Engineer: An arginine on one helix of this target sits ringed by antibody side chains. The target is signal recognition particle 19 kDa protein from an unclassified Candidatus Bathyarchaeota, and the binder is an antibody Fv.

The target sequence is: MMLASNSKSIMPTNRGRIMHKKDKIILWPIYFDAAKTRGQGRRVPKTLAVPSPRIDELKEAVERLGLKYEMLLEASYPKTPWLKTGALLIDRNEKKNDLVKKVAKQLLKLREKFSSK

The starting design is: VH: EVQLQESGPSLVKPSQTLSLTCSVTGDSVTSGAWSWIRKFPGNKLEYMGYILSSGKTYYHPSLKSRISITRDTSKNQHYLQLSSVTTEDTATYYCANEQGEYWGEGTLVTVSA VL: DIVLTQSPATLSVTPGDSVSLSCRASQSVRFFLHWYQQKSHESPRLLIKYTDELESGIPSRFSGSGSGTDFTLSINSVETEDFGMYFCQQDGYNSRTFGGGTKLEIK

Structure prediction before any mutation:
């Protein structure tokens, strides 16, 4: 019986390389914006969010976590293509929701008055 | 797995500069955020400072005039320098990542004439 | 600087007892309070971060609670490997501070 050839598995080299590249995590400032609804793009509870987060603040938050990143300074969130807020690409293999929560806690700490003194 | 190891002299004379090395394996020094902590006799811990992947540093205010944290990407190491030491700088020195998840074994440094 | 006051300084218990260790901050640190264990001749070990988040690999008998200025580390049914020093640490300020520690020792 020689019909098992149709159950051909994946192309491991290309599929693994493509999946690894596509596993980079994009972080948008709007994910952390206390003034936005979840429908508008916020991804954390308002208790972990800050008003009007900036890309330079996200950069420092990611650095404190010890993460590799690339800045996309001219990027726009898809729902607001006219706003060049920028974005970060994170070179990390973990669940996006877990990473977003870690970044939110660092960003909140950067905004607390006791962290600046 | 990330591993850290401190190295340097165990005895330093007053007024000299204390220099310690932290060797990192399992992660790149350039991509990480790295810190130094010390434990005095009597079990008091003091956070000394950190260096970010951007090269930005933070130092405890009481140490700011005497401390320097640097790195060498070619050797995958980061360094502590503490100038003008006194006997009050006698402590066990630890390197760790900034988040406190990984620690070196620590190295005892005695400052004595 | 934020002062973290740990109490008691020493806690003597028998294995199997359940205990609570206190950490009080001189001003609010919200939830930016972490707990470390340090056994004799070992490096500090992170147990709990952000008040109540158990670090990976830490036994579930450890838990944290509190907010603002008052925090507690609880150990349900102390085991012989739990004896040692426990430190709280806040990182909501640039000068990050540790508490003075609680020694957990066998009775």

Analyst: That is target Arg64, approached by heavy-chain Ala33, Tyr50, Leu52 and Gln99. The light chain covers another helix, around target Lys105, Leu108 and Lys109. Numbering runs sequentially along each chain and follows no antibody scheme. All the structures and outcomes here are computed predictions, with no experiment behind them.

Engineer: Are heavy-chain Ser54Lys and light-chain Gly92Tyr together expected to enhance or reduce affinity?

Analyst: They are expected to reduce it greatly. In the parent, our best design so far, Ser54 in CDR-H2 hydrogen-bonds to target Glu63, and Gly92 in CDR-L3 grazes target Phe114. The mutant has no reliable modelled placement, so its contacts are unknown and neither substitution can be singled out.

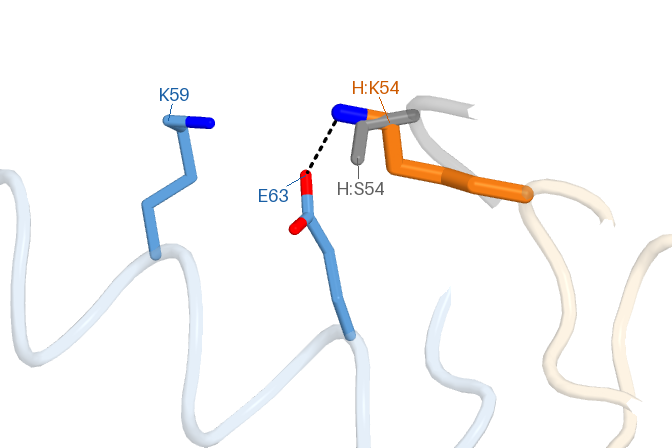
Heavy-chain Ser54Lys is shown near target Lys59 and Glu63, with the old side chain gray, the new one orange and target residues blue. These views use one predicted model apiece and draw its polar contacts as dashes; the description keeps to bonds found in a majority of the models.

Engineer: Is binding better after light-chain Asn94Glu, or not?

Analyst: No, it is predicted to be worse. Asn94 in CDR-L3 brushes target Phe114 and Ser116, whereas the glutamate rests against target Lys113 without forming a salt bridge. Those contacts don't clearly explain the loss.

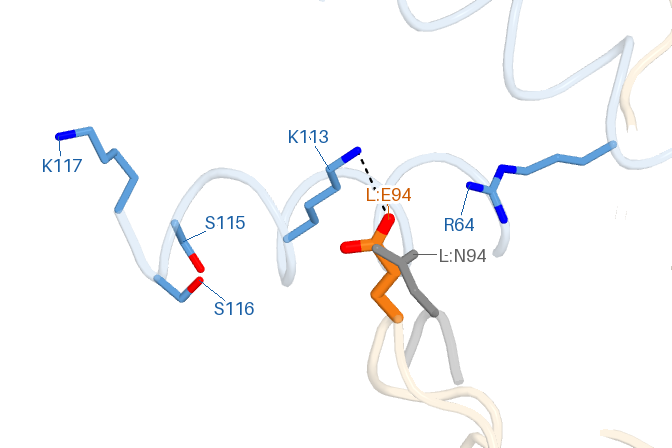
Light-chain Asn94Glu is shown with target Arg64, Lys113, Ser115, Ser116 and Lys117.

Engineer: Were the binder to carry heavy-chain Ser31Gln and Ser54Asn, how would it fare?

Analyst: Likely far worse than the parent. Ser31 in CDR-H1 lies against target Lys68, and Ser54 bonds to target Glu63. With both replaced, the complex cannot be modelled with confidence. The longer amides may fit poorly, but either could be responsible.

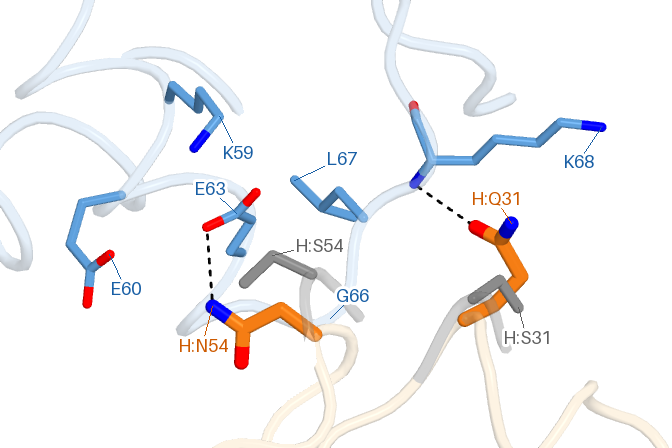
Heavy-chain Ser31Gln and Ser54Asn are shown with target residues including Glu60, Glu63 and Lys68.

Engineer: In what direction, if any, would light-chain Tyr50Leu move binding?

Analyst: Sharply downward, by prediction. This CDR-L2 tyrosine leans on target Lys105 and hydrogen-bonds to target Gln106, and the leucine mutant finds no dependable orientation. Leucine lacks both the hydroxyl and the flat ring, which plausibly makes a good surface for the lysine's long hydrocarbon stem.

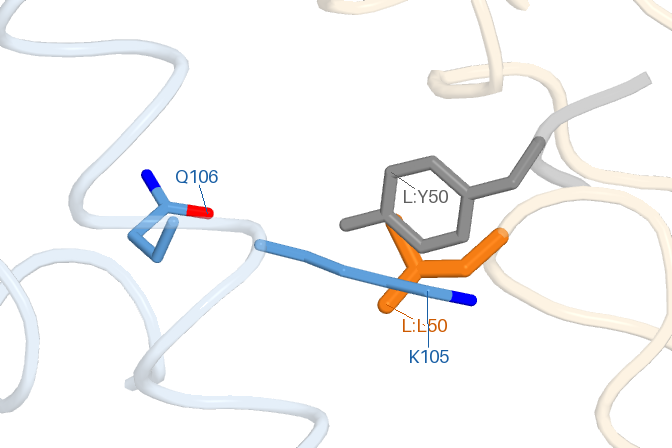
Light-chain Tyr50Leu is shown beside target Lys105 and Gln106.

Engineer: Would the heavy-chain Ser31Asp mutant be preferred over the parent?

Analyst: Yes, it is predicted to bind better, and it becomes the parent. Aspartate keeps serine's packing against Lys68, on a target loop, and adds a salt bridge to it. The gain probably comes from putting a short acidic side chain beside a positive charge already within reach.

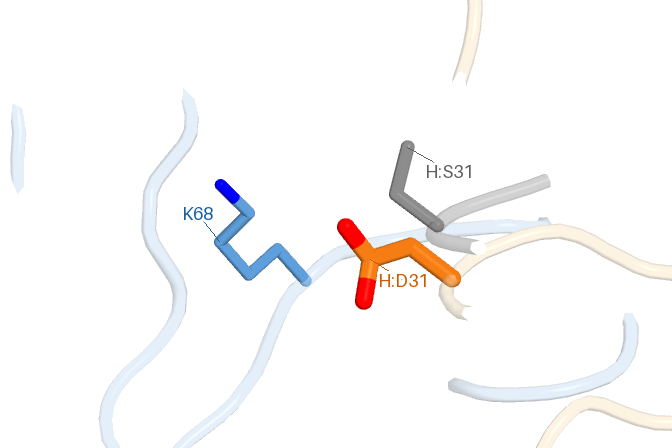
Heavy-chain Ser31Asp is shown beside target Lys68.

Engineer: Explain briefly how light-chain Asp91Gln changes binding.

Analyst: It severely erodes predicted binding. Asp91 in CDR-L3 nestles against target Lys109 and forms a salt bridge with it, while the mutant's placement is uncertain. Glutamine is longer and neutral, so the lost charge pairing is a likely cause.

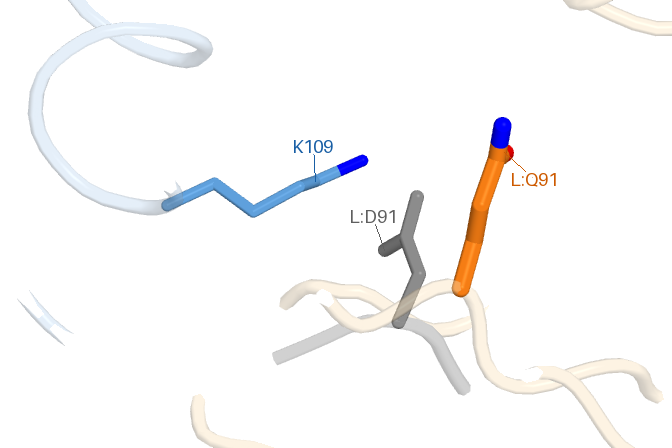
Light-chain Asp91Gln is shown beside target Lys109.

Engineer: Should we expect light-chain Gly92Leu with Tyr93Phe to enhance affinity or reduce it?

Analyst: The pair is expected to enhance it, and both are carried forward. In this parent Gly92 has no consistent contact, while leucine reaches Glu112 on a target loop. Phenylalanine lies against the same glutamate, as tyrosine does. Added nonpolar contact between CDR-L3 and the glutamate's stem may explain the gain, though neither substitution is seen alone.

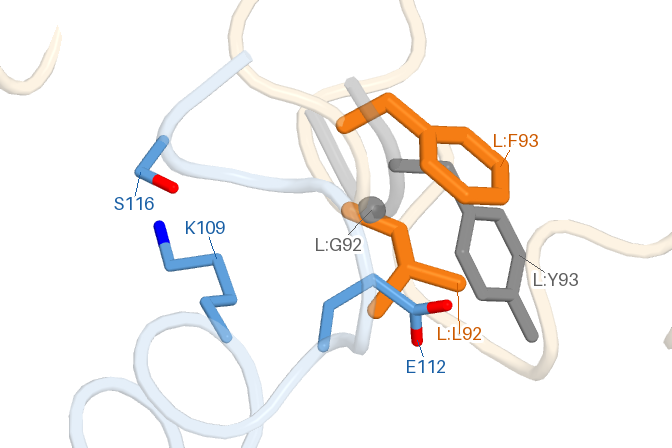
Light-chain Gly92Leu and Tyr93Phe are shown with target Lys109, Glu112 and Ser116.

Engineer: Is binding better after heavy-chain Ser54His and Glu98Thr?

Analyst: No, it is computed to be much worse. Histidine keeps the hydrogen bond to target Glu63 and also presses against it. Threonine in CDR-H3 skims target Arg64, as the glutamate does, and Leu65 too.

But the antibody shifts. Heavy-chain Ala33 and Tyr50 lose their packing and hydrogen bond, respectively, with target Arg64, and heavy-chain Leu52 leaves target Glu63. Heavy-chain Gly32 gains a backbone hydrogen bond with target Gly66, and light-chain Arg30 and Glu53 gain salt bridges to target Glu112 and Lys101. These apparently don't make up for the loosened fit around Arg64.

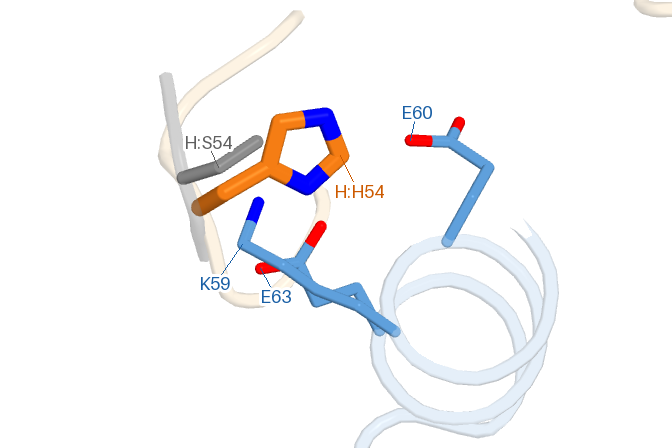
Heavy-chain Ser54His is shown with target Lys59, Glu60 and Glu63.

Engineer: How would a binder carrying light-chain Arg30Pro and Phe31Leu compare with the parent?

Analyst: It would likely fare far worse. In CDR-L1, Arg30 only brushes target Thr47 and Leu108, but Phe31 sits against target Leu48, Lys105 and Leu108. The mutant gives no trustworthy complex. Leucine may cover that largely nonpolar patch poorly, or proline may distort the loop.

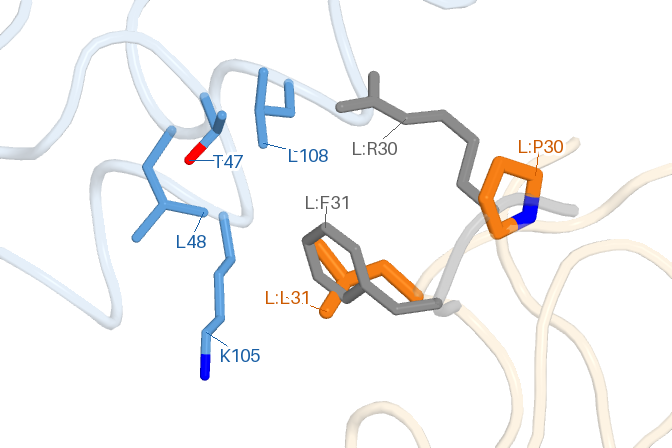
Light-chain Arg30Pro and Phe31Leu are shown with target Thr47, Leu48, Lys105 and Leu108.

Engineer: Which way, if any, would light-chain Asn94Glu move binding in the present parent?

Analyst: Predicted binding stays about where it is, and the parent is kept. Asn94 now grazes target Arg64, while glutamate forms salt bridges with target Arg64 and Lys113 and rests on the latter. Those bridges may just repay the cost of drawing a charge out of water. The same substitution hurts the starting design, so its effect seems to depend on its surroundings.

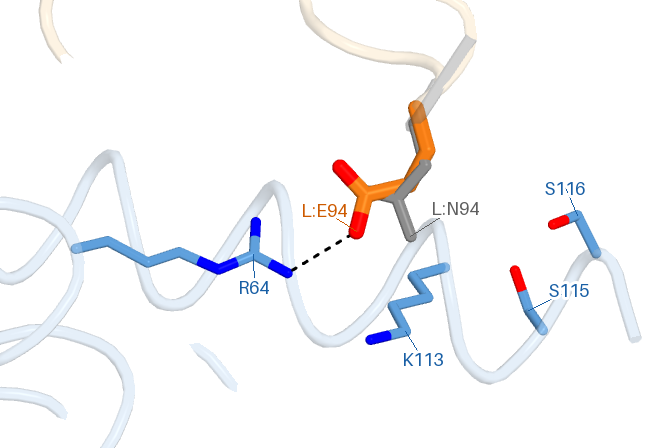
Light-chain Asn94Glu is shown with target Arg64, Lys113, Ser115 and Ser116.

Engineer: Would a mutant with light-chain Arg30Gly and Asp91Gln be preferred for engaging the target?

Analyst: No, the parent is predicted to bind far better. The substitutions remove an arginine that lightly touches target Thr47 and Leu108 and the charge that pairs with target Lys109, and no convincing arrangement emerges. Asp91Gln is very damaging alone in an earlier parent, so it could account for this without Arg30Gly.

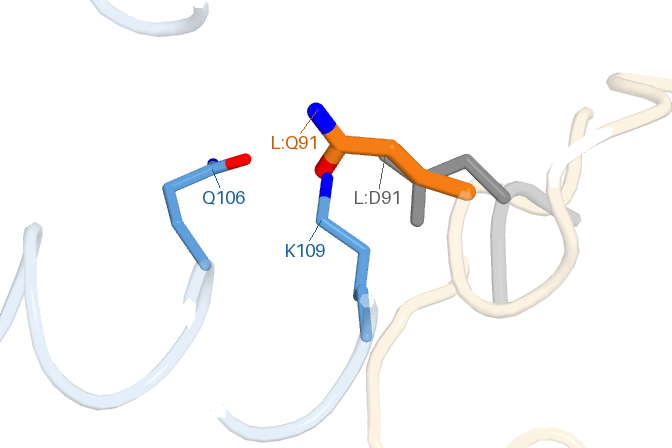
Light-chain Asp91Gln is shown with target Gln106 and Lys109, with the mutant laid onto the parent's pose.

Engineer: What do heavy-chain Tyr50Phe and Glu98Asp do to binding?

Analyst: They leave modelled binding much as it is, and neither is kept. Without the hydroxyl, position 50 in CDR-H2 goes from hydrogen-bonding target Arg64 to merely grazing it. Either acid at 98 hardly touches that arginine. The antibody shifts, and heavy-chain Tyr58 gains a hydrogen bond to target Glu60 while heavy-chain Lys56 stops packing there. Light-chain Tyr50 also loses its bond to target Gln106. The gain may offset the losses, or these contacts may each count for little.

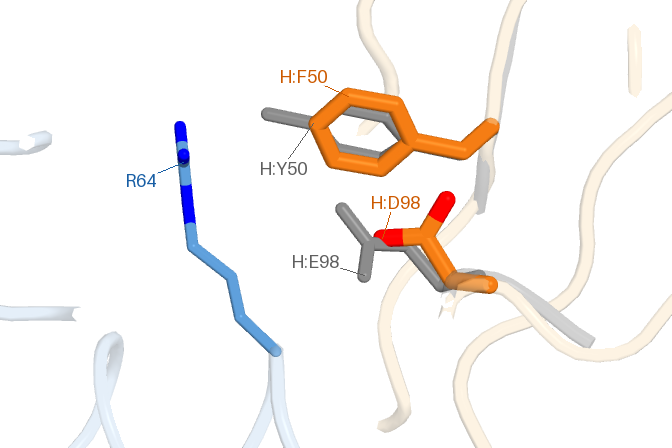
Heavy-chain Tyr50Phe and Glu98Asp are shown near target Arg64, with the parent laid onto the mutant's pose.

Engineer: Is heavy-chain Glu101Asp expected to raise or lower affinity?

Analyst: It is expected to do neither, so the parent stays. This CDR-H3 position makes no lasting target contact with either acid. The bond from light-chain Tyr50 to target Gln106 again disappears without evident cost, which hints that this tyrosine's ring matters more than its hydroxyl.

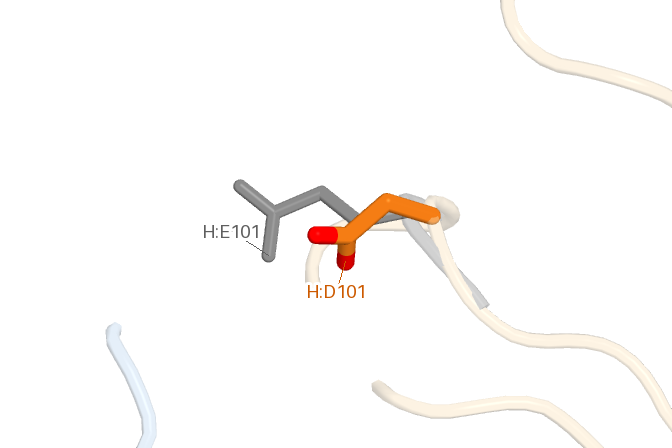
Heavy-chain Glu101Asp is shown with no target residue close enough to be drawn.

Engineer: Does binding improve with heavy-chain Lys56Gly, or not?

Analyst: No, it is predicted to weaken. Lys56 in CDR-H2 lies along target Glu60 and forms a salt bridge with it, while glycine makes no steady contact. Light-chain Phe93 picks up target Ser116, but that seems too little to replace a charge partner for this acidic part of the helix.

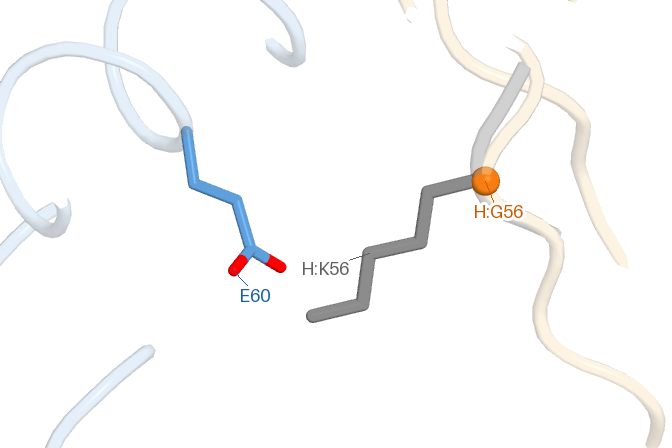
Heavy-chain Lys56Gly is shown beside target Glu60.

Engineer: Were the binder to carry heavy-chain Asp31Ser and light-chain Phe31Tyr, how would it do?

Analyst: Likely much worse than the parent. The heavy-chain serine rests on target Lys68 just as the aspartate does, since the earlier salt bridge isn't evident in this parent. The light-chain tyrosine only skims target Leu48, Lys105 and Leu108, where phenylalanine fits closely. A hydroxyl may be unwelcome on that patch, but the mutant also reverses an earlier gain, so the blame can't be apportioned.

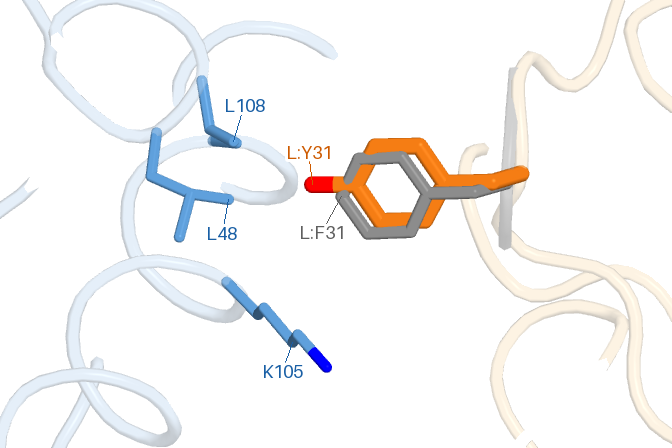
Light-chain Phe31Tyr is shown with target Leu48, Lys105 and Leu108.

Engineer: Which design comes out best overall?

Analyst: The one carrying heavy-chain Ser31Asp with light-chain Gly92Leu and Tyr93Phe. It is predicted to bind far better than the start, and its interface is modelled with confidence.

Its sequence is: VH: EVQLQESGPSLVKPSQTLSLTCSVTGDSVTDGAWSWIRKFPGNKLEYMGYILSSGKTYYHPSLKSRISITRDTSKNQHYLQLSSVTTEDTATYYCANEQGEYWGEGTLVTVSA VL: DIVLTQSPATLSVTPGDSVSLSCRASQSVRFFLHWYQQKSHESPRLLIKYTDELESGIPSRFSGSGSGTDFTLSINSVETEDFGMYFCQQDLFNSRTFGGGTKLEIK

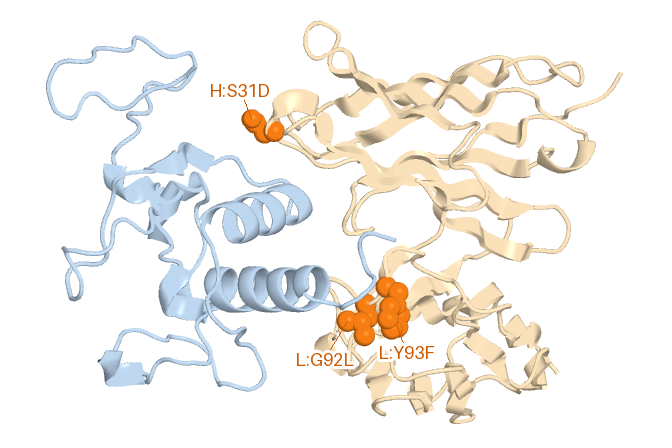
The whole final complex is shown with the target pale blue, the binder pale orange and the side chains that differ from the start as orange spheres.

Engineer: What does this target want from a binder?

Analyst: The predictions favor matched charges, with aspartate at light-chain 91 for target Lys109, lysine at heavy-chain 56 for target Glu60, and aspartate at heavy-chain 31 beside target Lys68. Extra salt bridges, such as those from light-chain 94, don't automatically help.

They also favor aromatic rings around target Lys105 and Leu108, supplied by light-chain Phe31, Phe32 and Tyr50, though Phe32 is never varied. Nonpolar light-chain Leu92 and Phe93 do well as a pair against target Glu112. Around target Glu63 and Arg64, the best model keeps heavy-chain Ala33, Tyr50, Leu52, Gln99 and the small, polar Ser54. Every larger residue tried at 54 fares badly, although always alongside another substitution.

The predictions argue against neutralizing light-chain Asp91, stripping the side chain from heavy-chain Lys56, replacing the ring of light-chain Tyr50 and, less certainly, altering light-chain Phe31 or crowding the heavy-chain fit around target Arg64.